# Minibinder design against a DOPA 4,5-dioxygenase family protein

The target is a DOPA 4,5-dioxygenase family protein from Pseudomonadota.

Target sequence: MPRRPENIYPRYHAHVYFGPATVEQARALRELAMVELASAASIGRFHEKLVGPHPHWSFQMAFGAESFEQVIGWLETKRAGLDVLVHGETGDDYADHTAHAMWLGNDAPLDLSGFTPKNA

Starting binder sequence: QRQPTAAERRADRRLQRRLDRLVDRYIALVKAGLLTQAQINRILAFYRGLRQRYRDDPDMRDFVQELIQDFREHAEQ

Predicted complex (target, then binder):
Amino acid sequence: MPRRPENIYPRYHAHVYFGPATVEQARALRELAMVELASAASIGRFHEKLVGPHPHWSFQMAFGAESFEQVIGWLETKRAGLDVLVHGETGDDYADHTAHAMWLGNDAPLDLSGFTPKNA
Amino acid sequence: QRQPTAAERRADRRLQRRLDRLVDRYIALVKAGLLTQAQINRILAFYRGLRQRYRDDPDMRDFVQELIQDFREHAEQ
Repeated sequence: MPRRPENIYPRYHAHVYFGPATVEQARALRELAMVELASAASIGRFHEKLVGPHPHWSFQMAFGAESFEQVIGWLETKRAGLDVLVHGETGDDYADHTAHAMWLGNDAPLDLSGFTPKNA
Repeated sequence: QRQPTAAERRADRRLQRRLDRLVDRYIALVKAGLLTQAQINRILAFYRGLRQRYRDDPDMRDFVQELIQDFREHAEQ
């Protein structure tokens, strides 16, 4: 069972996943987020390509613990079935995408090849 | 050090939205073959200046880095 978001980290990224069949839905969601979450989150570029560890097309939202409930609540209301990776930003990229990964909707396997475990 | 206020965050998001649209226009001009190398270099210098200005603001700095990356990918083909 995928781990659900808990507010126990100092900062977060959320990655909204989409693909060719949902690209316009995701584009509209990103536009809405840029307006409705303007004081709470920094919204990244819209990627119609695979970037970083993500196995789907995506866009990023960055926010602090003070905005966690607002952003997660908004995503629960507005994501409309799109899956979302929510992870802590603790300074350890590998752990952030393994131990600190949390999900809205279905989880997905991440490509961790670009990350070096801190104790490697 | 000092955390930005809510008003400062909203202003930053408005700027991000404007920069987002602007880089898309520059990318369209690159794809159309309508920019000289000198113009491309000036556009990169503008965004690199913004990245330096916001070096202590990770959210804005990382966003501007995304703009630079996207523009370079089209300008360097």

All structures and effects on binding described here are computed predictions, not measurements.

## Helix 1 and the target's Ala38–Ser39 patch

Trial 1 puts Arg9Glu, Arg17Glu and Gln65Glu into the starting binder, the first template, and predicted binding is far weaker. In helix 1, Arg9 and Arg17 form salt bridges with target Glu66 and Glu31 respectively; Gln65, in helix 3, has no lasting contact. The variant cannot be placed reliably, perhaps because acid now faces acid.

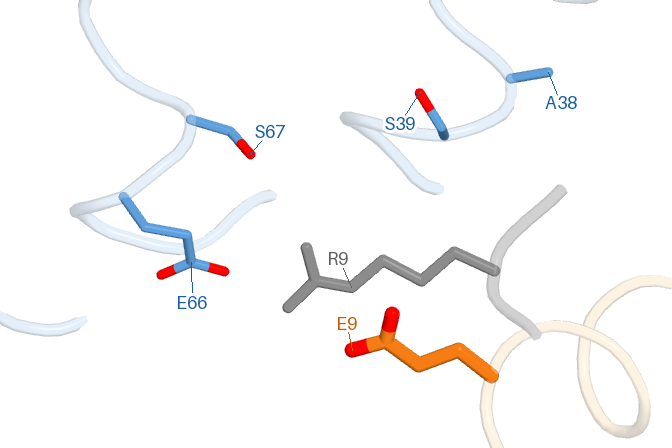
Arg9Glu near target Ala38, Ser39 and Glu66, with the old side chain gray, the new one orange and target residues blue. These views use one predicted model apiece and draw its polar contacts as dashes; the text follows the consensus of the predictions, so the two can differ.

In trial 2, Arg13Met alone brings a large predicted loss. The template's Arg13 lies against target Ala38, whereas the variant has no dependable binding mode. Methionine is also long and flexible, so arginine's charged, hydrogen-bonding tip probably matters.

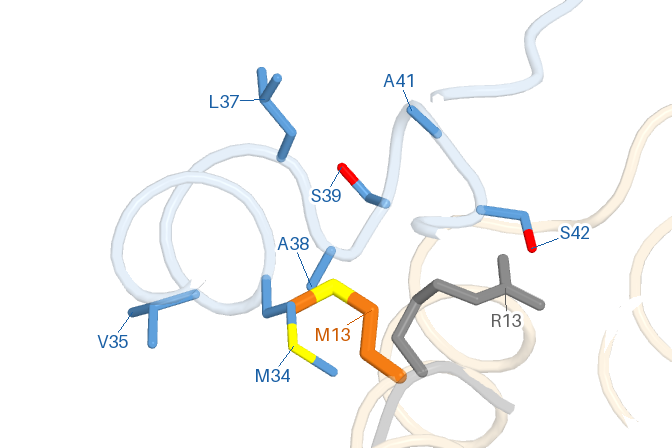
Arg13Met overlaid on the template's pose, near target Met34, Ala38 and Ser42.

Trial 3 combines Arg9Asp, Arg17His and Leu67Tyr, and predicted affinity decreases sharply. Both salt-bridging arginines go, and a bulkier ring replaces the helix 3 leucine resting on target Arg45. Any of these could account for the now uncertain placement.

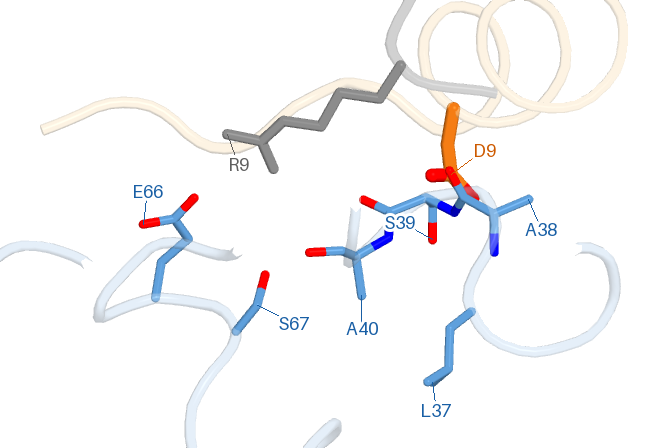
Arg9Asp overlaid on the template's pose, near target Ala38, Ser39 and Glu66.

With Arg13Glu, Phe63Glu and Leu67Met in trial 4, predicted binding is much weaker. The original side chains cover target Ala38, Gly44 and Arg45 respectively, and no reliable complex emerges without them. Removing Arg13 may be enough, though a charge in place of Phe63 also seems ill suited to covering a glycine.

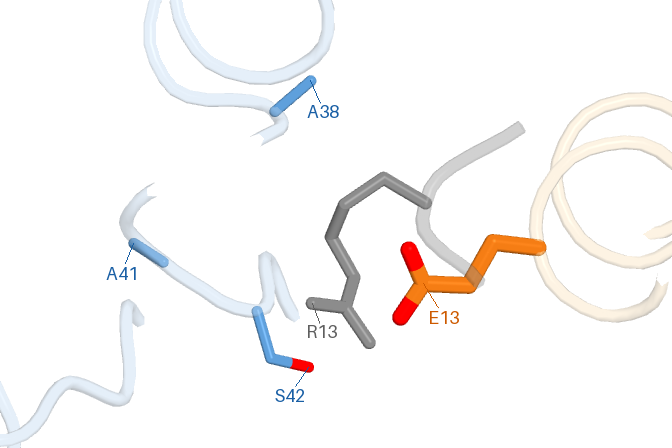
Arg13Glu overlaid on the template's pose, near target Ala38, Ala41 and Ser42.

## Helix 1 beside target Met34 and Arg45

Trial 5 makes Val23Leu, Arg25Gln and Asp57Asn, leaving predicted affinity about unchanged. Leucine lies against target Arg45, which valine only grazes, and binder Arg13 adds a hydrogen bond to the backbone of target Ala41. Positions 25 and 57 remain off the interface. The extra contact brings no net benefit, and the template stays.

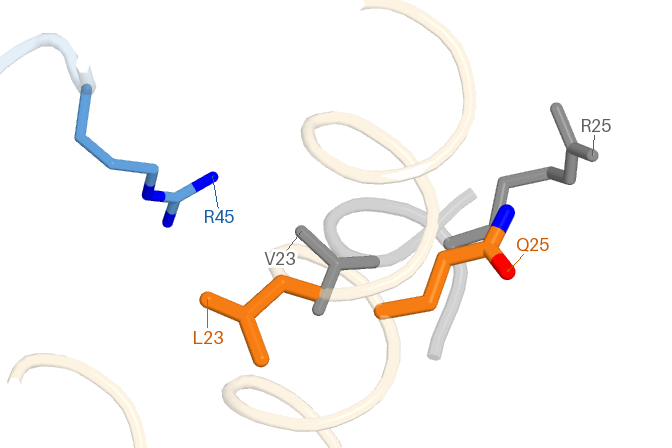
Val23Leu and Arg25Gln, shown with target Arg45.

Arg17Phe, in trial 6, causes a large predicted loss by itself. Arg17 lies along target Met34 and pairs with target Glu31. A rigid ring might suit the methionine but cannot complement the acid, which may be why the model no longer settles on a pose.

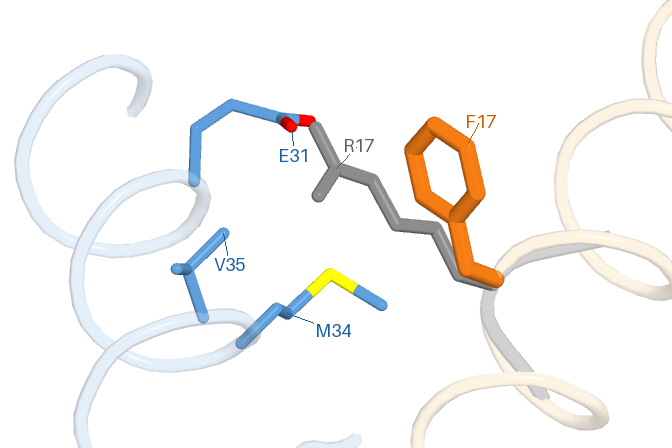
Arg17Phe overlaid on the template's pose, near target Glu31, Met34 and Val35.

Trial 7 is Val23Ala, a large predicted gain that becomes the template. Alanine only skims target Arg45, as valine does. Meanwhile binder Arg9 loses its salt bridge to target Glu66, and binder Arg10 leaves target Ala38 and Ser39. These contacts do not explain the gain; one possibility is that alanine, a better helix former than valine, steadies helix 1.

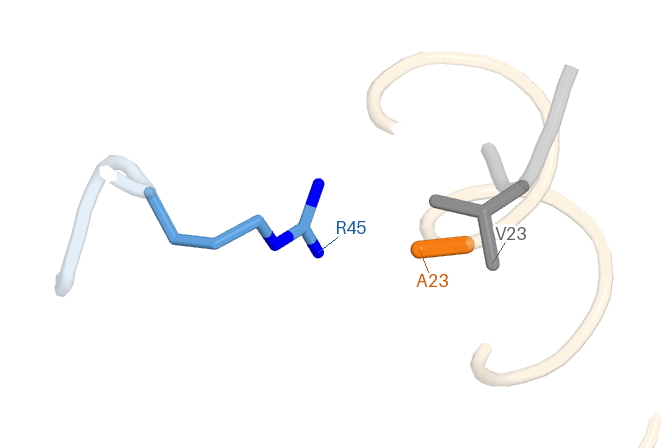
Val23Ala beside target Arg45.

Under Arg13Thr, Ala23Arg and Ile27Leu in trial 8, predicted affinity decreases steeply and the binder's position becomes uncertain. In this template, Arg13 hydrogen-bonds to the backbone of target Ala38, which threonine is probably too short to reach. Positions 23 and 27 both lie at the fringe of target Arg45, so Arg23 may also add repulsion.

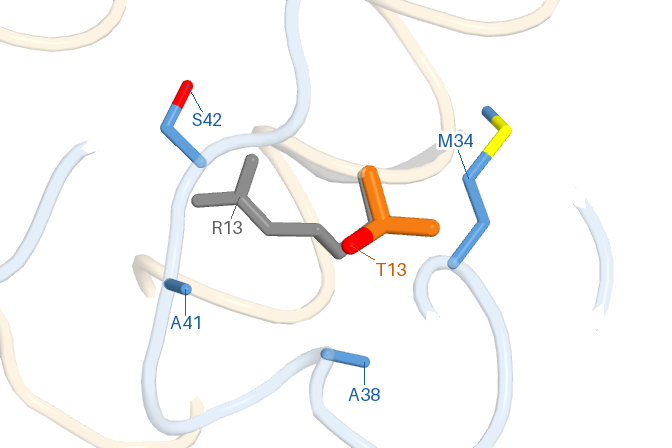
Arg13Thr overlaid on the template's pose, near target Ala38, Ala41 and Ser42.

## Helix 3 and the target's histidines

Trial 9 introduces Arg17Glu, Asp62Val and Glu73Pro, and predicted binding is far weaker. Position 17 trades contact with target Met34 for a like charge near target Glu31. Val62 touches target Ser42 instead of hydrogen-bonding to target His13, and Pro73, a likely helix breaker, gives up the salt bridge to target Lys49. The binder shifts, also losing the links from its Gln16 to target Ser42 and from its Asp20 to target Arg30.

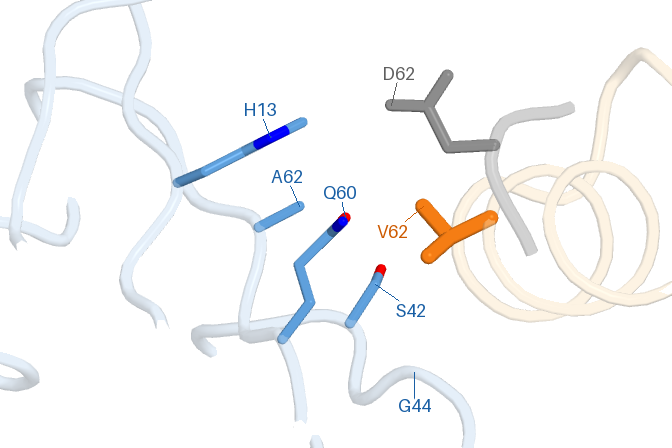
Asp62Val among target His13, Ser42, Gln60 and Ala62.

Arg9Val, Leu22Glu and Glu66Asp produce a predicted gain in trial 10, and all are carried forward. The shorter Asp66 leaves target Gly44 but keeps the hydrogen bonds to target His47 and the Arg45 backbone. Val9 gives up a hydrogen bond to the backbone of target Ser39, and position 22 stays off the interface.

Elsewhere, binder Arg13 reaches target Ser42 and the Ala41 backbone, and binder Pro58 meets target Arg11. Binder Phe63 loosens its contact, and binder Glu73 loses its salt bridge. The helices may seat better overall, but no one mutation can take the credit.

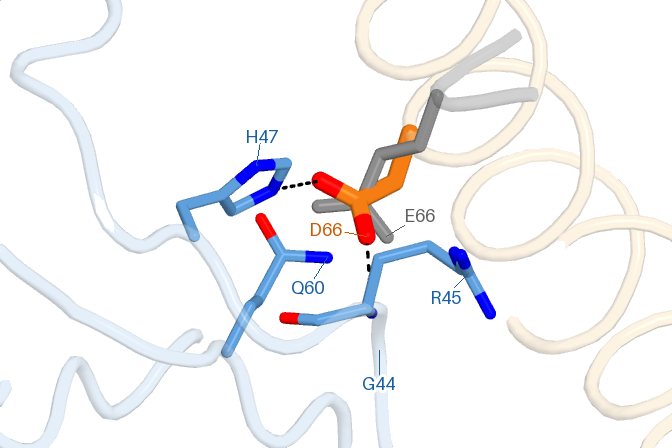
Glu66Asp beside target Gly44, Arg45 and His47.

Trial 11 enlarges helix 3 side chains with Asp62Glu, Asp66Glu and Leu67Trp, for a large predicted loss. The template's aspartates hydrogen-bond to target His13 and His47, and its leucine leans on target Arg45. The variant finds no trustworthy fit. Earlier templates accommodate Glu66, so crowding from Trp67 or Glu62 seems the likelier cause.

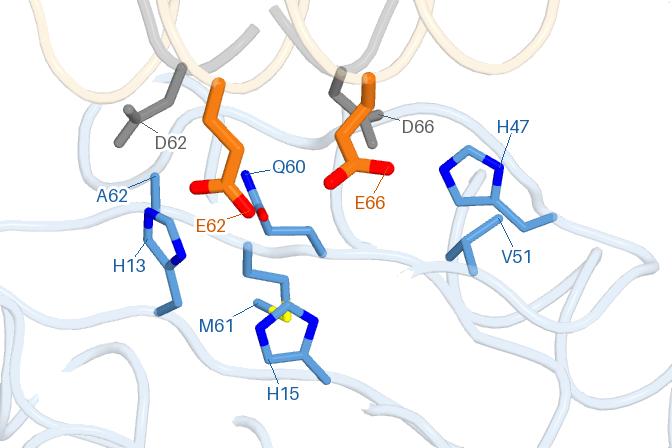
Asp66Glu and Asp62Glu overlaid on the template's pose, near target His13, His47 and Gln60.

## Both helices along the target's Ala41–Lys49 loop

In trial 12, Asp20Gln, Ala23Asp and Leu67Gln make predicted binding much weaker. Binder Asp20 forms salt bridges with target Arg30 and Arg45, which neutral glutamine cannot do. The other mutations turn nonpolar neighbors of Arg45 polar. No credible pose remains, plausibly because both charge pairing and packing suffer.

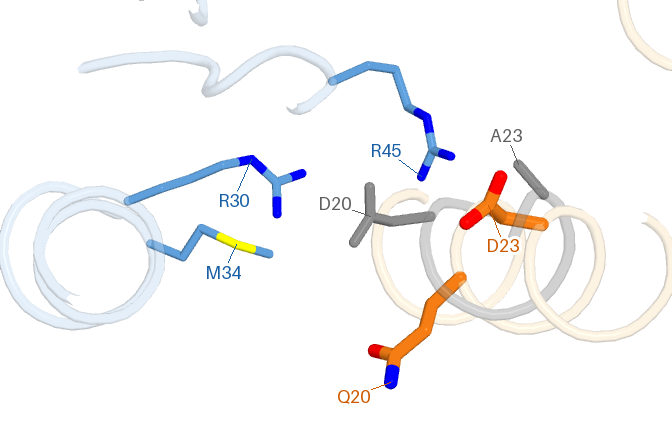
Asp20Gln and Ala23Asp overlaid on the template's pose, near target Arg30, Met34 and Arg45.

Predicted affinity decreases greatly with trial 13's Val9Ala, Arg13Ile and Leu67Arg, and the complex is poorly defined. Val9 has little contact to lose. Isoleucine's side chain, however, cannot reproduce Arg13's hydrogen bonds to the backbone of target Ala38 and Ala41, and Arg67 would bring positive charge up to target Arg45.

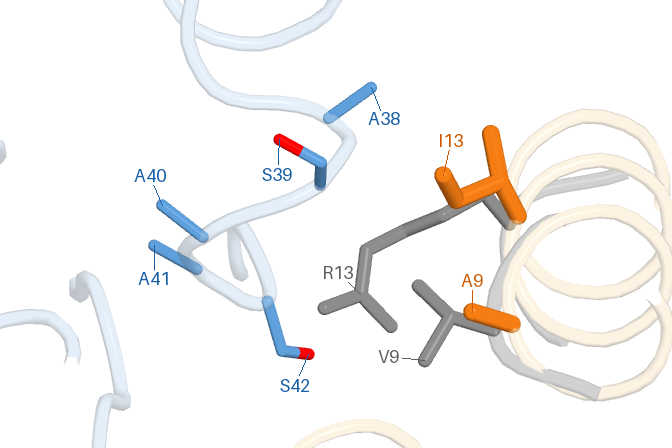
Arg13Ile and Val9Ala overlaid on the template's pose, near target Ala38, Ser39, Ala41 and Ser42.

Trial 14, Phe63Tyr, leaves predicted binding essentially level. Phenylalanine only brushes target Ser42, Ile43 and Gly44, while tyrosine settles against Gly44. Binder Asp62 and Gln69 also gain packing with target His13 and Val51 respectively. Either ring appears acceptable, and the template keeps phenylalanine.

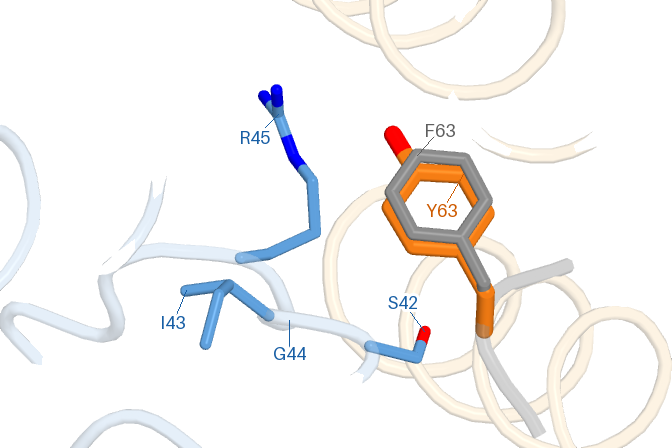
Phe63Tyr beside target Ser42, Ile43, Gly44 and Arg45.

Arg13Lys, Asp62Gln and Glu73His together give a large predicted loss in trial 15, with no convincing placement. Lysine keeps the charge but lacks arginine's broad, forked tip for bonding to the target backbone. Gln62 removes a like charge near target Glu89 but alters the partner of target His13, and His73 replaces a side chain resting on target Lys49. Their separate effects are unknown.

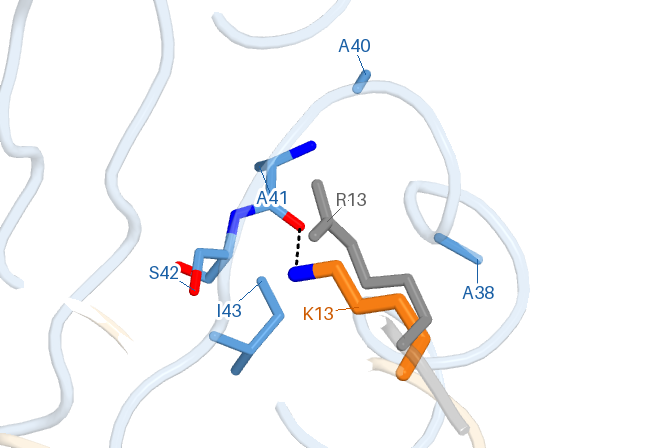
Arg13Lys near target Ala38, Ala41 and Ser42.

Trial 16 applies Arg13Val, Gln16Leu and Asp20Ser, and predicted binding is far weaker. The original residues tie helix 1 to the target's Ala38 and Ala41 backbone, Ser42, Arg30 and Arg45. None of the replacements keeps a stable contact, and the binder adopts a different pose, suggesting that this polar row holds the helix in place.

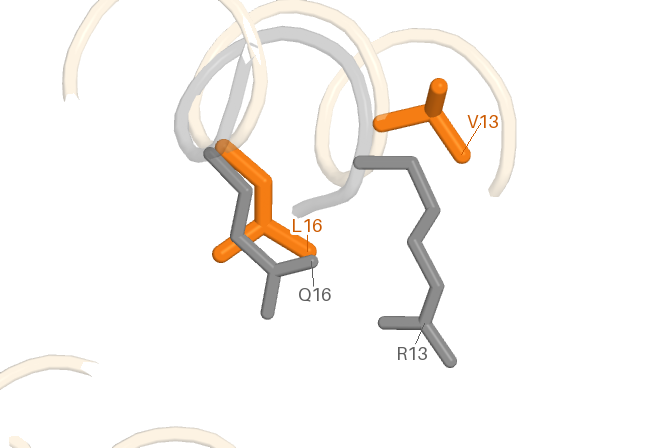
Arg13Val and Gln16Leu with the old binder overlaid on the new pose, and no target residue close enough to draw.

With Pro4Phe, Phe63Tyr and Glu73Val in trial 17, predicted affinity increases, and all three are kept. Tyr63 again settles on target Gly44, Val73 rests on target Lys49 as glutamate does, and position 4 stays off the interface. Binder Asp62 gains packing with target His13 and Ala62, although binder Arg61 nears the like-charged target Arg11 and binder Arg13 no longer lies against target Ala38. Since Phe63Tyr alone is neutral, the gain probably needs at least one of the other mutations; the contacts do not show which.

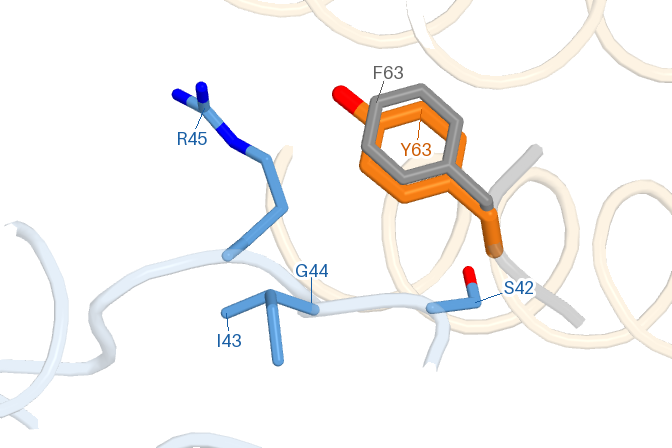
Phe63Tyr against target Ser42, Ile43, Gly44 and Arg45.

## The whole interface

The trial 17 design is the best overall, with a confidently modelled interface and far stronger predicted binding than the start. It carries Pro4Phe, Arg9Val, Leu22Glu, Val23Ala, Phe63Tyr, Glu66Asp and Glu73Val.

Final binder sequence: QRQFTAAEVRADRRLQRRLDREADRYIALVKAGLLTQAQINRILAFYRGLRQRYRDDPDMRDYVQDLIQDFRVHAEQ

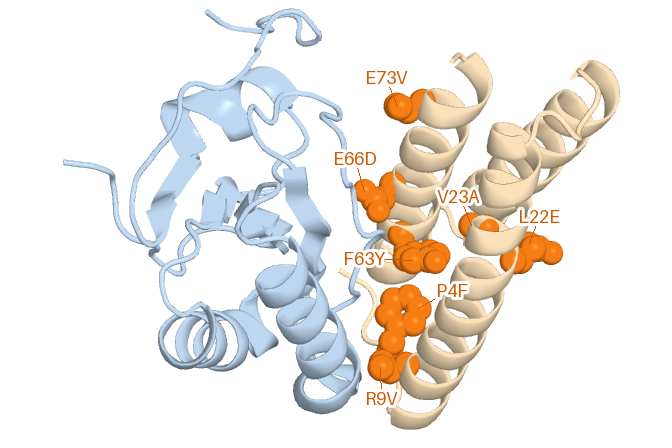
The final complex, with the target pale blue, the binder pale orange and side chains that differ from the start as orange spheres.

The predictions favor a binder that meets this target's basic residues with acids and its exposed backbone with hydrogen bonds. Binder Asp20, Asp24 and Asp70 surround target Arg45, with Asp20 also pairing with target Arg30 and Asp70 with target Lys49. Binder Asp59 pairs with target Arg11, while binder Asp62 and Asp66 hydrogen-bond to target His13 and His47. These roles rest mainly on modelled contacts, since none of these acids is mutated alone.

On helix 1, the predictions favor arginine at 13, bonding to the target backbone, glutamine at 16 for target Ser42, and alanine at 23. Arg17 is also worth keeping, although it is not among the final contacts. Position 9 can do without its charge, at least as valine. Helix 3 suits an aromatic ring at 63 over target Gly44 and leucine at 67 against target Arg45, and tolerates valine at 73.

The clearest thing to avoid is replacing Arg13 or Arg17: every variant that does so shows a large predicted loss, including a single mutation at each site. Changes to Asp20, Asp62 or Leu67 also accompany large predicted losses, though only in combinations. Added contact alone, as with Leu23 or Tyr63, is no assurance of a predicted gain.